Reshaping a minibinder against Arabidopsis guanylate kinase 1

A methionine on a loop of the target offers its flexible, greasy side chain to an approaching binder. Elsewhere in the site, a glycine-rich loop leads into a lysine-bearing helix. The target is the guanylate kinase-like domain of Arabidopsis thaliana guanylate kinase 1, and the binder has 80 residues.

Target sequence: EKPIVISGPSGVGKGTLISMLMKEFPSMFGFSVSHTTRSPRSMEMDGVHYHFADKKVMEKEIKDGKFLEFASVHGNLYGTSIESVEAVTDSGKRCILDIDVQGARSVRASSLDAIFIFVCPPSMKELEDRLRARGTETEEQIQKRLRNAEAEIKEGISSGIFGLILYNDNLEECYKKLKNLLG

Starting binder: MPRFTREEVAAALEELFARYRAGEVELSPDELRPGSPMRNLLIILYVGFVRDDDFDEEAYERVYDDEAERALNEILERLR

Predicted structure:
């Protein structure tokens, strides 16, 4: 079964959709664990949520061709190793890669034959309303996420990377469509 | 059993990981291997609730069910 690359802006409900798939079909889908060079947060576990790596070591592994995609974000590296994807497929499960649009571009350029899905809000206004309803972020944080989201949506829709675009205006309907696409 | 709030779920996971890193709670290699039910639960809860992707009650109710609650109660017993 082909790996699944899922991209979409923060706050669109992508994580909920992934969780719903993994929960409903626990024998069929597995999550690819990304590498990062940032320090773990209190609710994160090494080898489960990320492979927390030394920057110099990860840079060498990137140079050695061990990564399908990688990016620098605020001085820290993030990436998806070939080994992480293989760990999921070797467990007999279809691999889900939860990566940004630039990472999806790199995977499409690779030899990995995957399905590419972009999850999009119905509008930027709807995304803004969802982010503000949480009440957990400052105005500066919200504006930064909206700017990043707008850029990512424009590239996700216009780039030709994603053969499938899902609009998440209704969670249950979006999830039904996702399931139908994955068969 | 009483239904846990999103905040109680997050706090339980945070405490589990803190105590695991401190060596105060054990998770076996079998529980942490790719594909294990416990590892998948930890990933599902993190991706769905901790990473700030979801913010409505319908999404929470779709992820948090009786099986998730039983697994969380098992985690809480380990913290005791």
């Amino acid at each position: 079964e082909k790996p699944i690359v899922i991209s979409g802006p923060s706050g669109v409900g992508k994580g909920t959709l992934i969780s719903m798939l993994m929960k409903e079909f626990p024998s069929m889908f597995g999550f690819s664990v990304s590498h990062t060079t940032r320090s773990p947060r209190s609710m994160e576990m090494d080898g489960v949520h990320y492979h927390f790596a030394d920057k110099k070591v990860m840079e060498k592994e990137i140079k050695d061709g061990k990564f399908l995609e990688f990016a620098s974000v605020h001085g820290n590296l993030y990436g998806t190793s070939i080994e992480s994807v293989e760990a999921v497929t070797d467990s007999g499960k279809r691999c889900i890669l939860d990566i940004d649009v630039q990472g999806a571009r790199s995977v499409r350029a690779s030899s990995l034959d995957a399905i590419f899905i972009f999850v999009c809000p119905p509008s930027m206004k709807e995304l803004e309303d969802r982010l503000r309803a949480r009440g957990t972020e400052t105005e500066e944080q919200i504006q930064k996420r909206l700017r990043n989201a707008e850029a990512e949506i424009k590239e996700g829709i216009s780039s030709g990377i994603f053969g499938l675009i899902l609009y998440n205006d209704n969670l249950e309907e979006c999830y039904k469509k996702l399931k139908n696409l994955l068969g | 059993m009483p239904r846990f709030t999103r905040e109680e779920v997050a706090a339980a996971l945070e405490e589990l990981f803190a105590r695991y890193r401190a060596g105060e709670v054990e998770l076996s290699p079998d529980e942490l291997r790719p594909g294990s039910p416990m590892r998948n639960l930890l990933i599902i809860l993190y991706v769905g609730f901790v990473r700030d992707d979801d913010f409505d009650e319908e999404a929470y109710e779709r992820v948090y069910d009786d099986e998730a609650e039983r697994a969380l109660n098992e985690i809480l017993e380990r913290l005791r």

Every structure and binding effect here is computed, with nothing measured. Each candidate makes replacements in the current lead, the best binder so far, and is compared with it.

What does Leu42Gln + Phe55Gln do to the starting design?

Prediction: It greatly underperforms in silico. In the starting binder, the Leu42 backbone hydrogen-bonds to target His49, and Phe55 rests against target Arg130. The candidate cannot be placed reliably, so a cost from making these greasy side chains polar is only an inference.

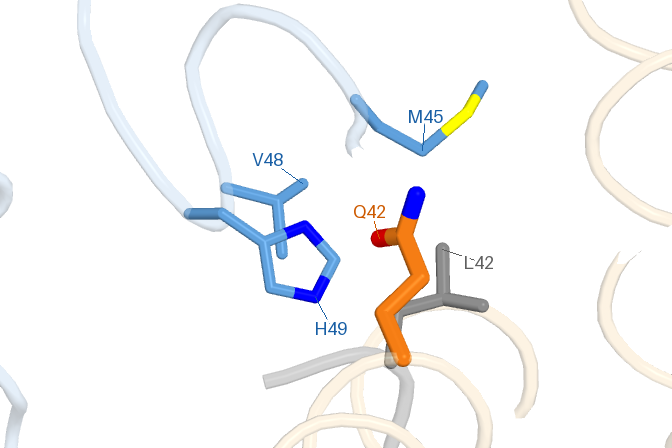
Leu42Gln, with the old side chain gray, the new one orange, and target Met45, Val48 and His49 blue. Each close-up shows one of several predicted models, with close polar atoms joined by dashes; the description keeps to bonds found in a majority of the models.

How does Val47Ile + Arg51Lys, in the binder's second helix, fare?

Prediction: The pair is predicted to impair binding. Binder Val47 touches target Gly15, Ile18 and Phe31, while binder Arg51 forms a salt bridge with target Asp98 near the like-charged target Lys14. Both replacements conserve chemistry, and no dependable pose explains the loss.

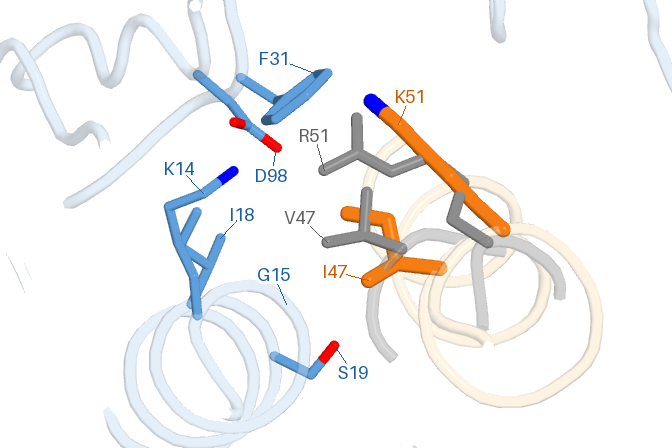
Val47Ile + Arg51Lys near target Lys14, Phe31 and Asp98.

What follows from Ile44Ala + Tyr46Met + Phe55Val + Ala59Val?

Prediction: Computed affinity decreases sharply. Binder Ile44 lies against target Ser19, Met22 and Lys23, and binder Tyr46 hydrogen-bonds to target Glu44. The new arrangement is uncertain, but alanine offers less packing surface and methionine lacks the hydroxyl, so either could contribute.

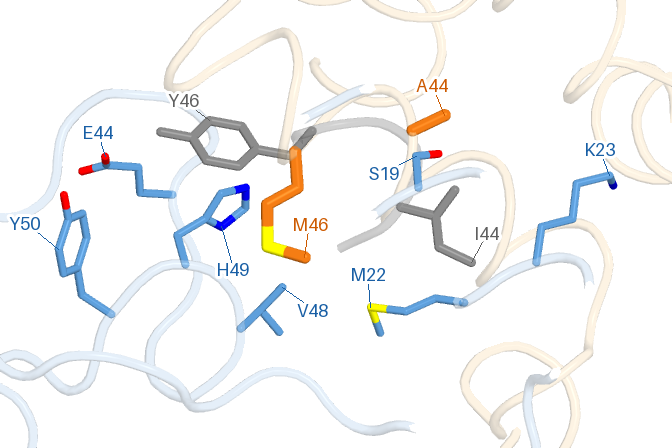
Ile44Ala + Tyr46Met with target Ser19, Met22, Glu44 and His49.

And Arg51Lys + Asp52Gln?

Prediction: This candidate is inferior by the score. Binder Asp52, in a loop, only grazes the target near Arg134 and Arg145. Its negative charge may suit those positive neighbours, though no trustworthy pose shows what glutamine does there.

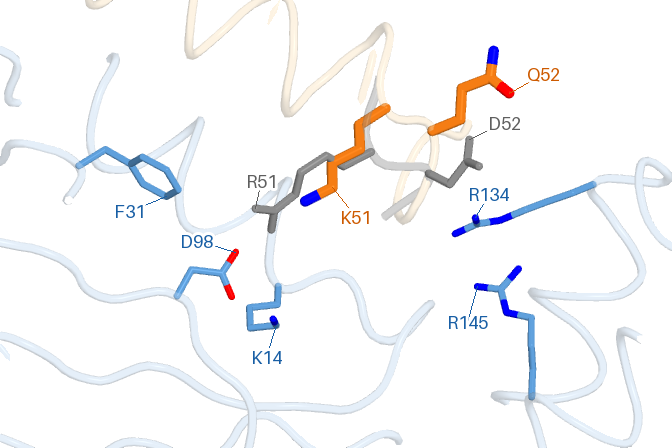
Arg51Lys + Asp52Gln among target Lys14, Asp98, Arg134 and Arg145.

What about Arg51Lys + Phe55Met?

Prediction: It outperforms in silico and becomes the current lead. Binder Lys51 keeps the bridge to target Asp98 without arginine's close approach to target Lys14. Binder Met55 trades target Arg130 for packing and a backbone hydrogen bond with target Thr16, and binder Asp52 gains a salt bridge to target Lys14. Since Lys51 also appears in losing candidates, the benefit probably depends on Met55 or on the combination.

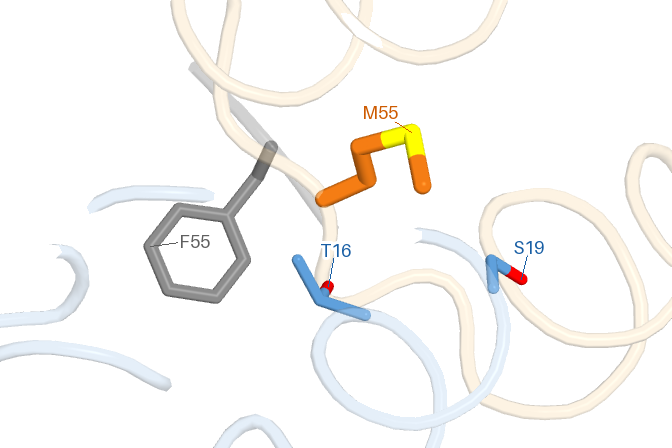
Phe55Met by target Thr16 and Ser19, with the old binder laid onto the new pose.

Where does Tyr20Ile + Leu42Tyr + Ile44Val + Met55Pro take us?

Prediction: The set is predicted to impair binding severely. In the current lead, Tyr20 touches target Met45 and Leu42 touches target Val48. Proline restricts the backbone and lacks an amide hydrogen, which might disturb the bond from binder position 55 to target Thr16, but the new contacts are unresolved.

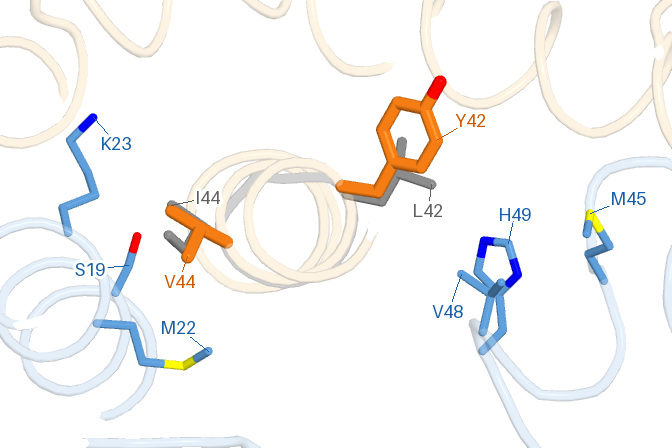
Leu42Tyr + Ile44Val facing target Met22, Lys23, Met45 and Val48.

What do you expect from Leu42Phe + Glu61Ala?

Prediction: Modelled affinity increases, and both replacements carry forward. Binder Phe42 keeps leucine's contacts with target Val48 and His49 and also reaches Met45, the target's loop methionine. Aromatic rings pack well against methionine, making this the likelier cause, as binder position 61 makes no lasting contact before or after.

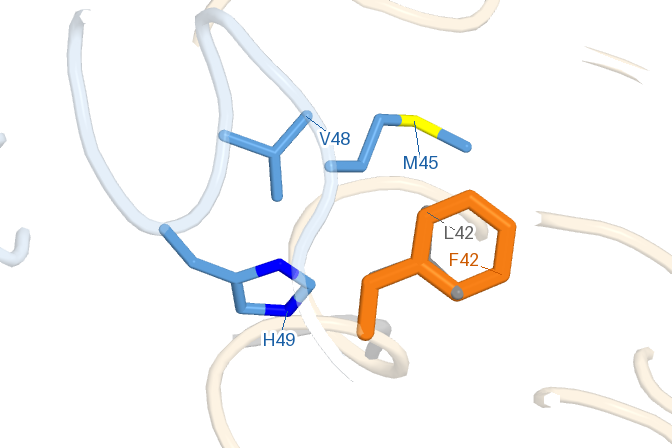
Leu42Phe beside target Met45, Val48 and His49.

How does Leu45Phe + Val47Ile + Asp53Gly + Ala68Ser compare?

Prediction: It is superior by the score and takes over as the current lead. Binder Gly53 gains a backbone hydrogen bond to target Arg134, perhaps through glycine's flexibility, and binder Ser68 hydrogen-bonds to target Lys23. Binder Ile47 still touches target Gly15 and Phe31 but leaves Ile18, while binder Phe45 has no firm partner. No replacement can claim the gain alone.

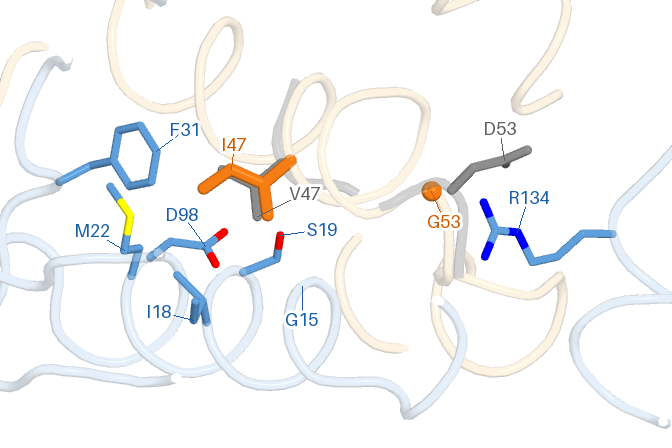
Val47Ile + Asp53Gly with target Gly15, Phe31 and Arg134.

What happens with Leu32Trp + Phe42Gln + Gly53Ser + Arg62His?

Prediction: The candidate underperforms heavily in silico. Binder Leu32 and Phe42 both lean on target Met45, and binder Arg62 bridges to target Glu172. With no credible new pose, we can only infer that disturbed packing and a mostly neutral histidine are costly.

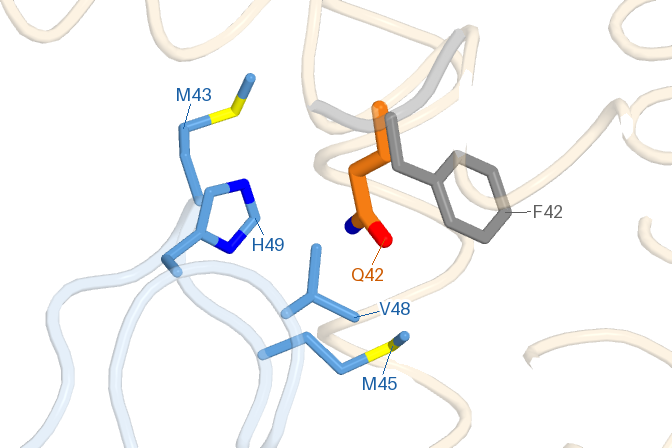
Phe42Gln near target Met43, Met45, Val48 and His49.

What of Ile43Asn + Ile44Val + Arg62Asp?

Prediction: Expected affinity decreases steeply. Binder Asn43 keeps target Phe31 but loses isoleucine's contacts with target Met22 and Val48. Binder Asp62 puts a negative charge beside target Glu172 in place of a salt bridge. Binder Val44 retains isoleucine's partners, so lost packing at 43 and repulsion at 62 are the more visible suspects.

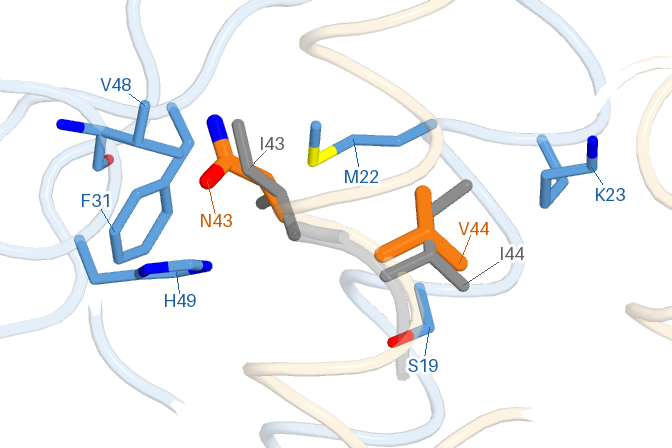
Ile43Asn + Ile44Val with target Met22, Lys23, Phe31 and Val48.

What is the effect of Asp30Glu + Ala71Leu + Leu72Met?

Prediction: These replacements are predicted to improve binding, and all are kept. Binder position 30 lies in a loop, and 71 and 72 in the fourth helix. None touches the target consistently before or after, so contacts do not explain the gain.

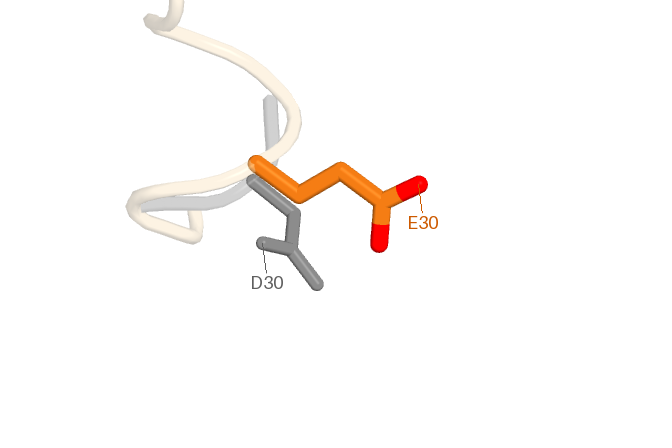
Asp30Glu, with no target residue near enough to draw.

Where does Glu15Arg + Arg39Gly + Ser68Thr stand?

Prediction: It is about level by the score, so the current lead stays. Binder Gly39 gives up arginine's hydrogen bond to target Gly47 and packing against target Val48. Binder Thr68 preserves the bond to target Lys23, and binder position 15 stays out of contact. Arg39 appears dispensable, unless shifts elsewhere compensate.

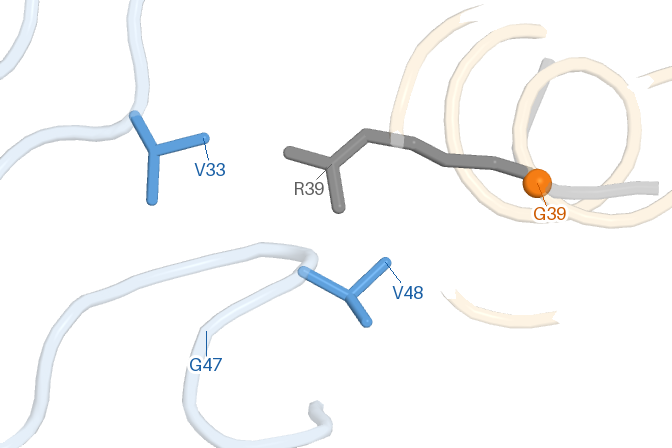
Arg39Gly near target Val33, Gly47 and Val48.

How would you rank Arg21Leu + Phe42Gln + Met55Asn + Arg62Asn?

Prediction: It is far inferior by the score. The binder loses the side chains that hydrogen-bond to the target Glu44 backbone (Arg21), cover target Met45 (Phe42) and pair with target Glu172 (Arg62). Any of these could matter, and the candidate's placement is too uncertain to say more.

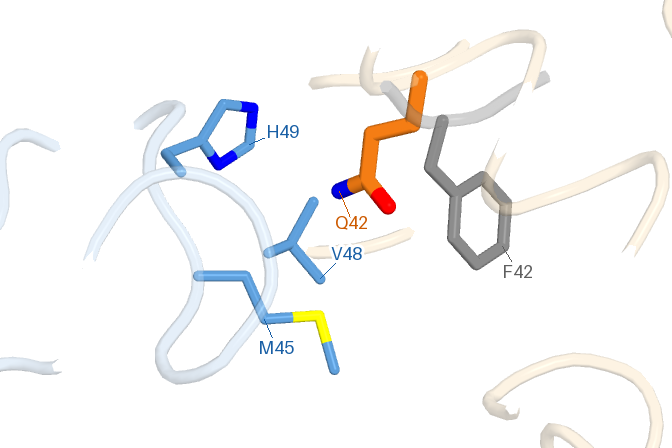
Phe42Gln alongside target Met45, Val48 and His49.

What comes of Glu26Ser + Asn40Arg + Ile47Val?

Prediction: It underperforms slightly in silico. Binder Val47 regains target Ile18 and binder Arg40 reaches target Pro26, while binder position 26 has no regular partner. However, binder Lys51 loses its contact with target Phe31 and its hydrogen bond to the target Asp98 backbone, which may outweigh the gains.

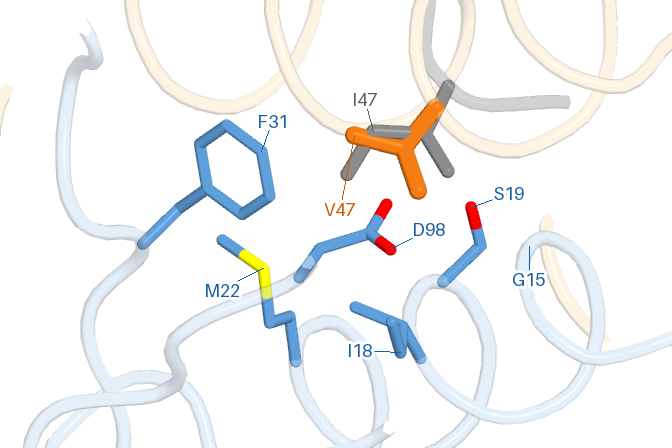
Ile47Val among target Gly15, Ile18, Phe31 and Asp98.

And Phe17Tyr + Ile44Val + Phe45Leu + Met55Phe?

Prediction: Computed affinity decreases. Binder Tyr17 and Val44 keep their predecessors' partners, and binder Leu45 gives up only a glancing touch on target Met43. Binder Phe55 rests against target Thr16 and Ser19, but the backbone hydrogen bonds from binder positions 54 and 55 to Thr16 disappear, a plausible cost.

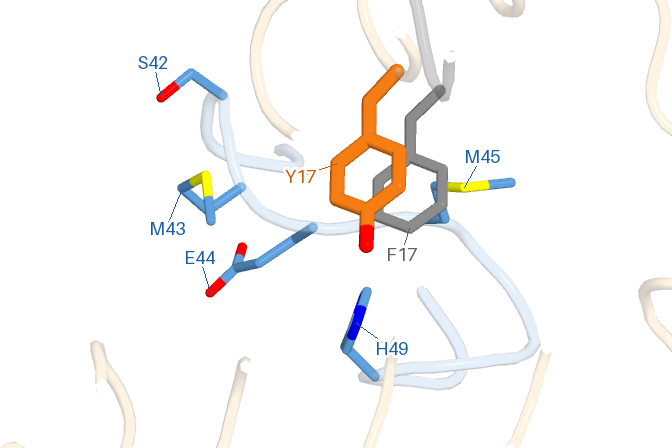
Phe17Tyr beside target Met43, Met45 and His49.

The best design overall is therefore the current lead, far superior to the start by the score and with a confidently modelled interface. It carries Asp30Glu + Leu42Phe + Leu45Phe + Val47Ile + Arg51Lys + Asp53Gly + Phe55Met + Glu61Ala + Ala68Ser + Ala71Leu + Leu72Met.

Final binder: MPRFTREEVAAALEELFARYRAGEVELSPEELRPGSPMRNLFIIFYIGFVKDGDMDEEAYARVYDDESERLMNEILERLR

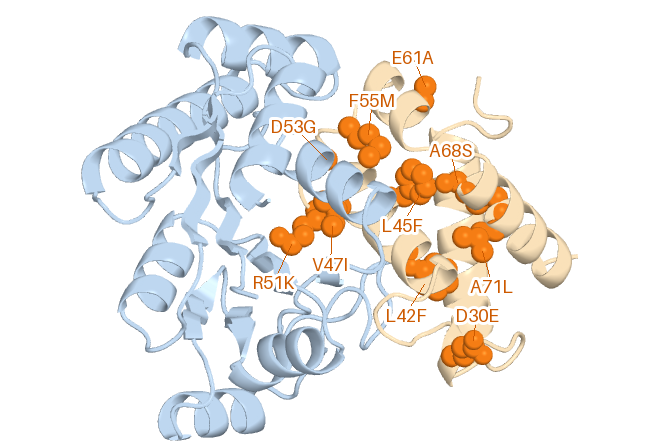
The final complex, with the target pale blue, the binder pale orange, and side chains that differ from the start as orange spheres.

So what does this target want? Because replacements come in groups, each preference is an inference. The predictions favor hydrophobic cover for target Met45, supplied by binder Phe17, Tyr20, Leu27, Leu32 and Phe42. They favor isoleucines at binder positions 43, 44 and, more tentatively, 47, against the target's helix and Phe31, with binder Tyr46 bonding to target Glu44.

Among polar contacts, they favor binder Lys51 opposite target Asp98, and binder Asp52 and Asp54 by target Gly13 through Thr16, in a loop that includes Gly53 and Met55. Target Glu172 is matched by binder Arg62, and target Lys23 by binder Asp65, Glu67 and a hydroxyl at 68. The predictions disfavor candidates with glutamine at binder position 42, asparagine at 43, a smaller side chain at 44, proline at 55, or no arginine at 62.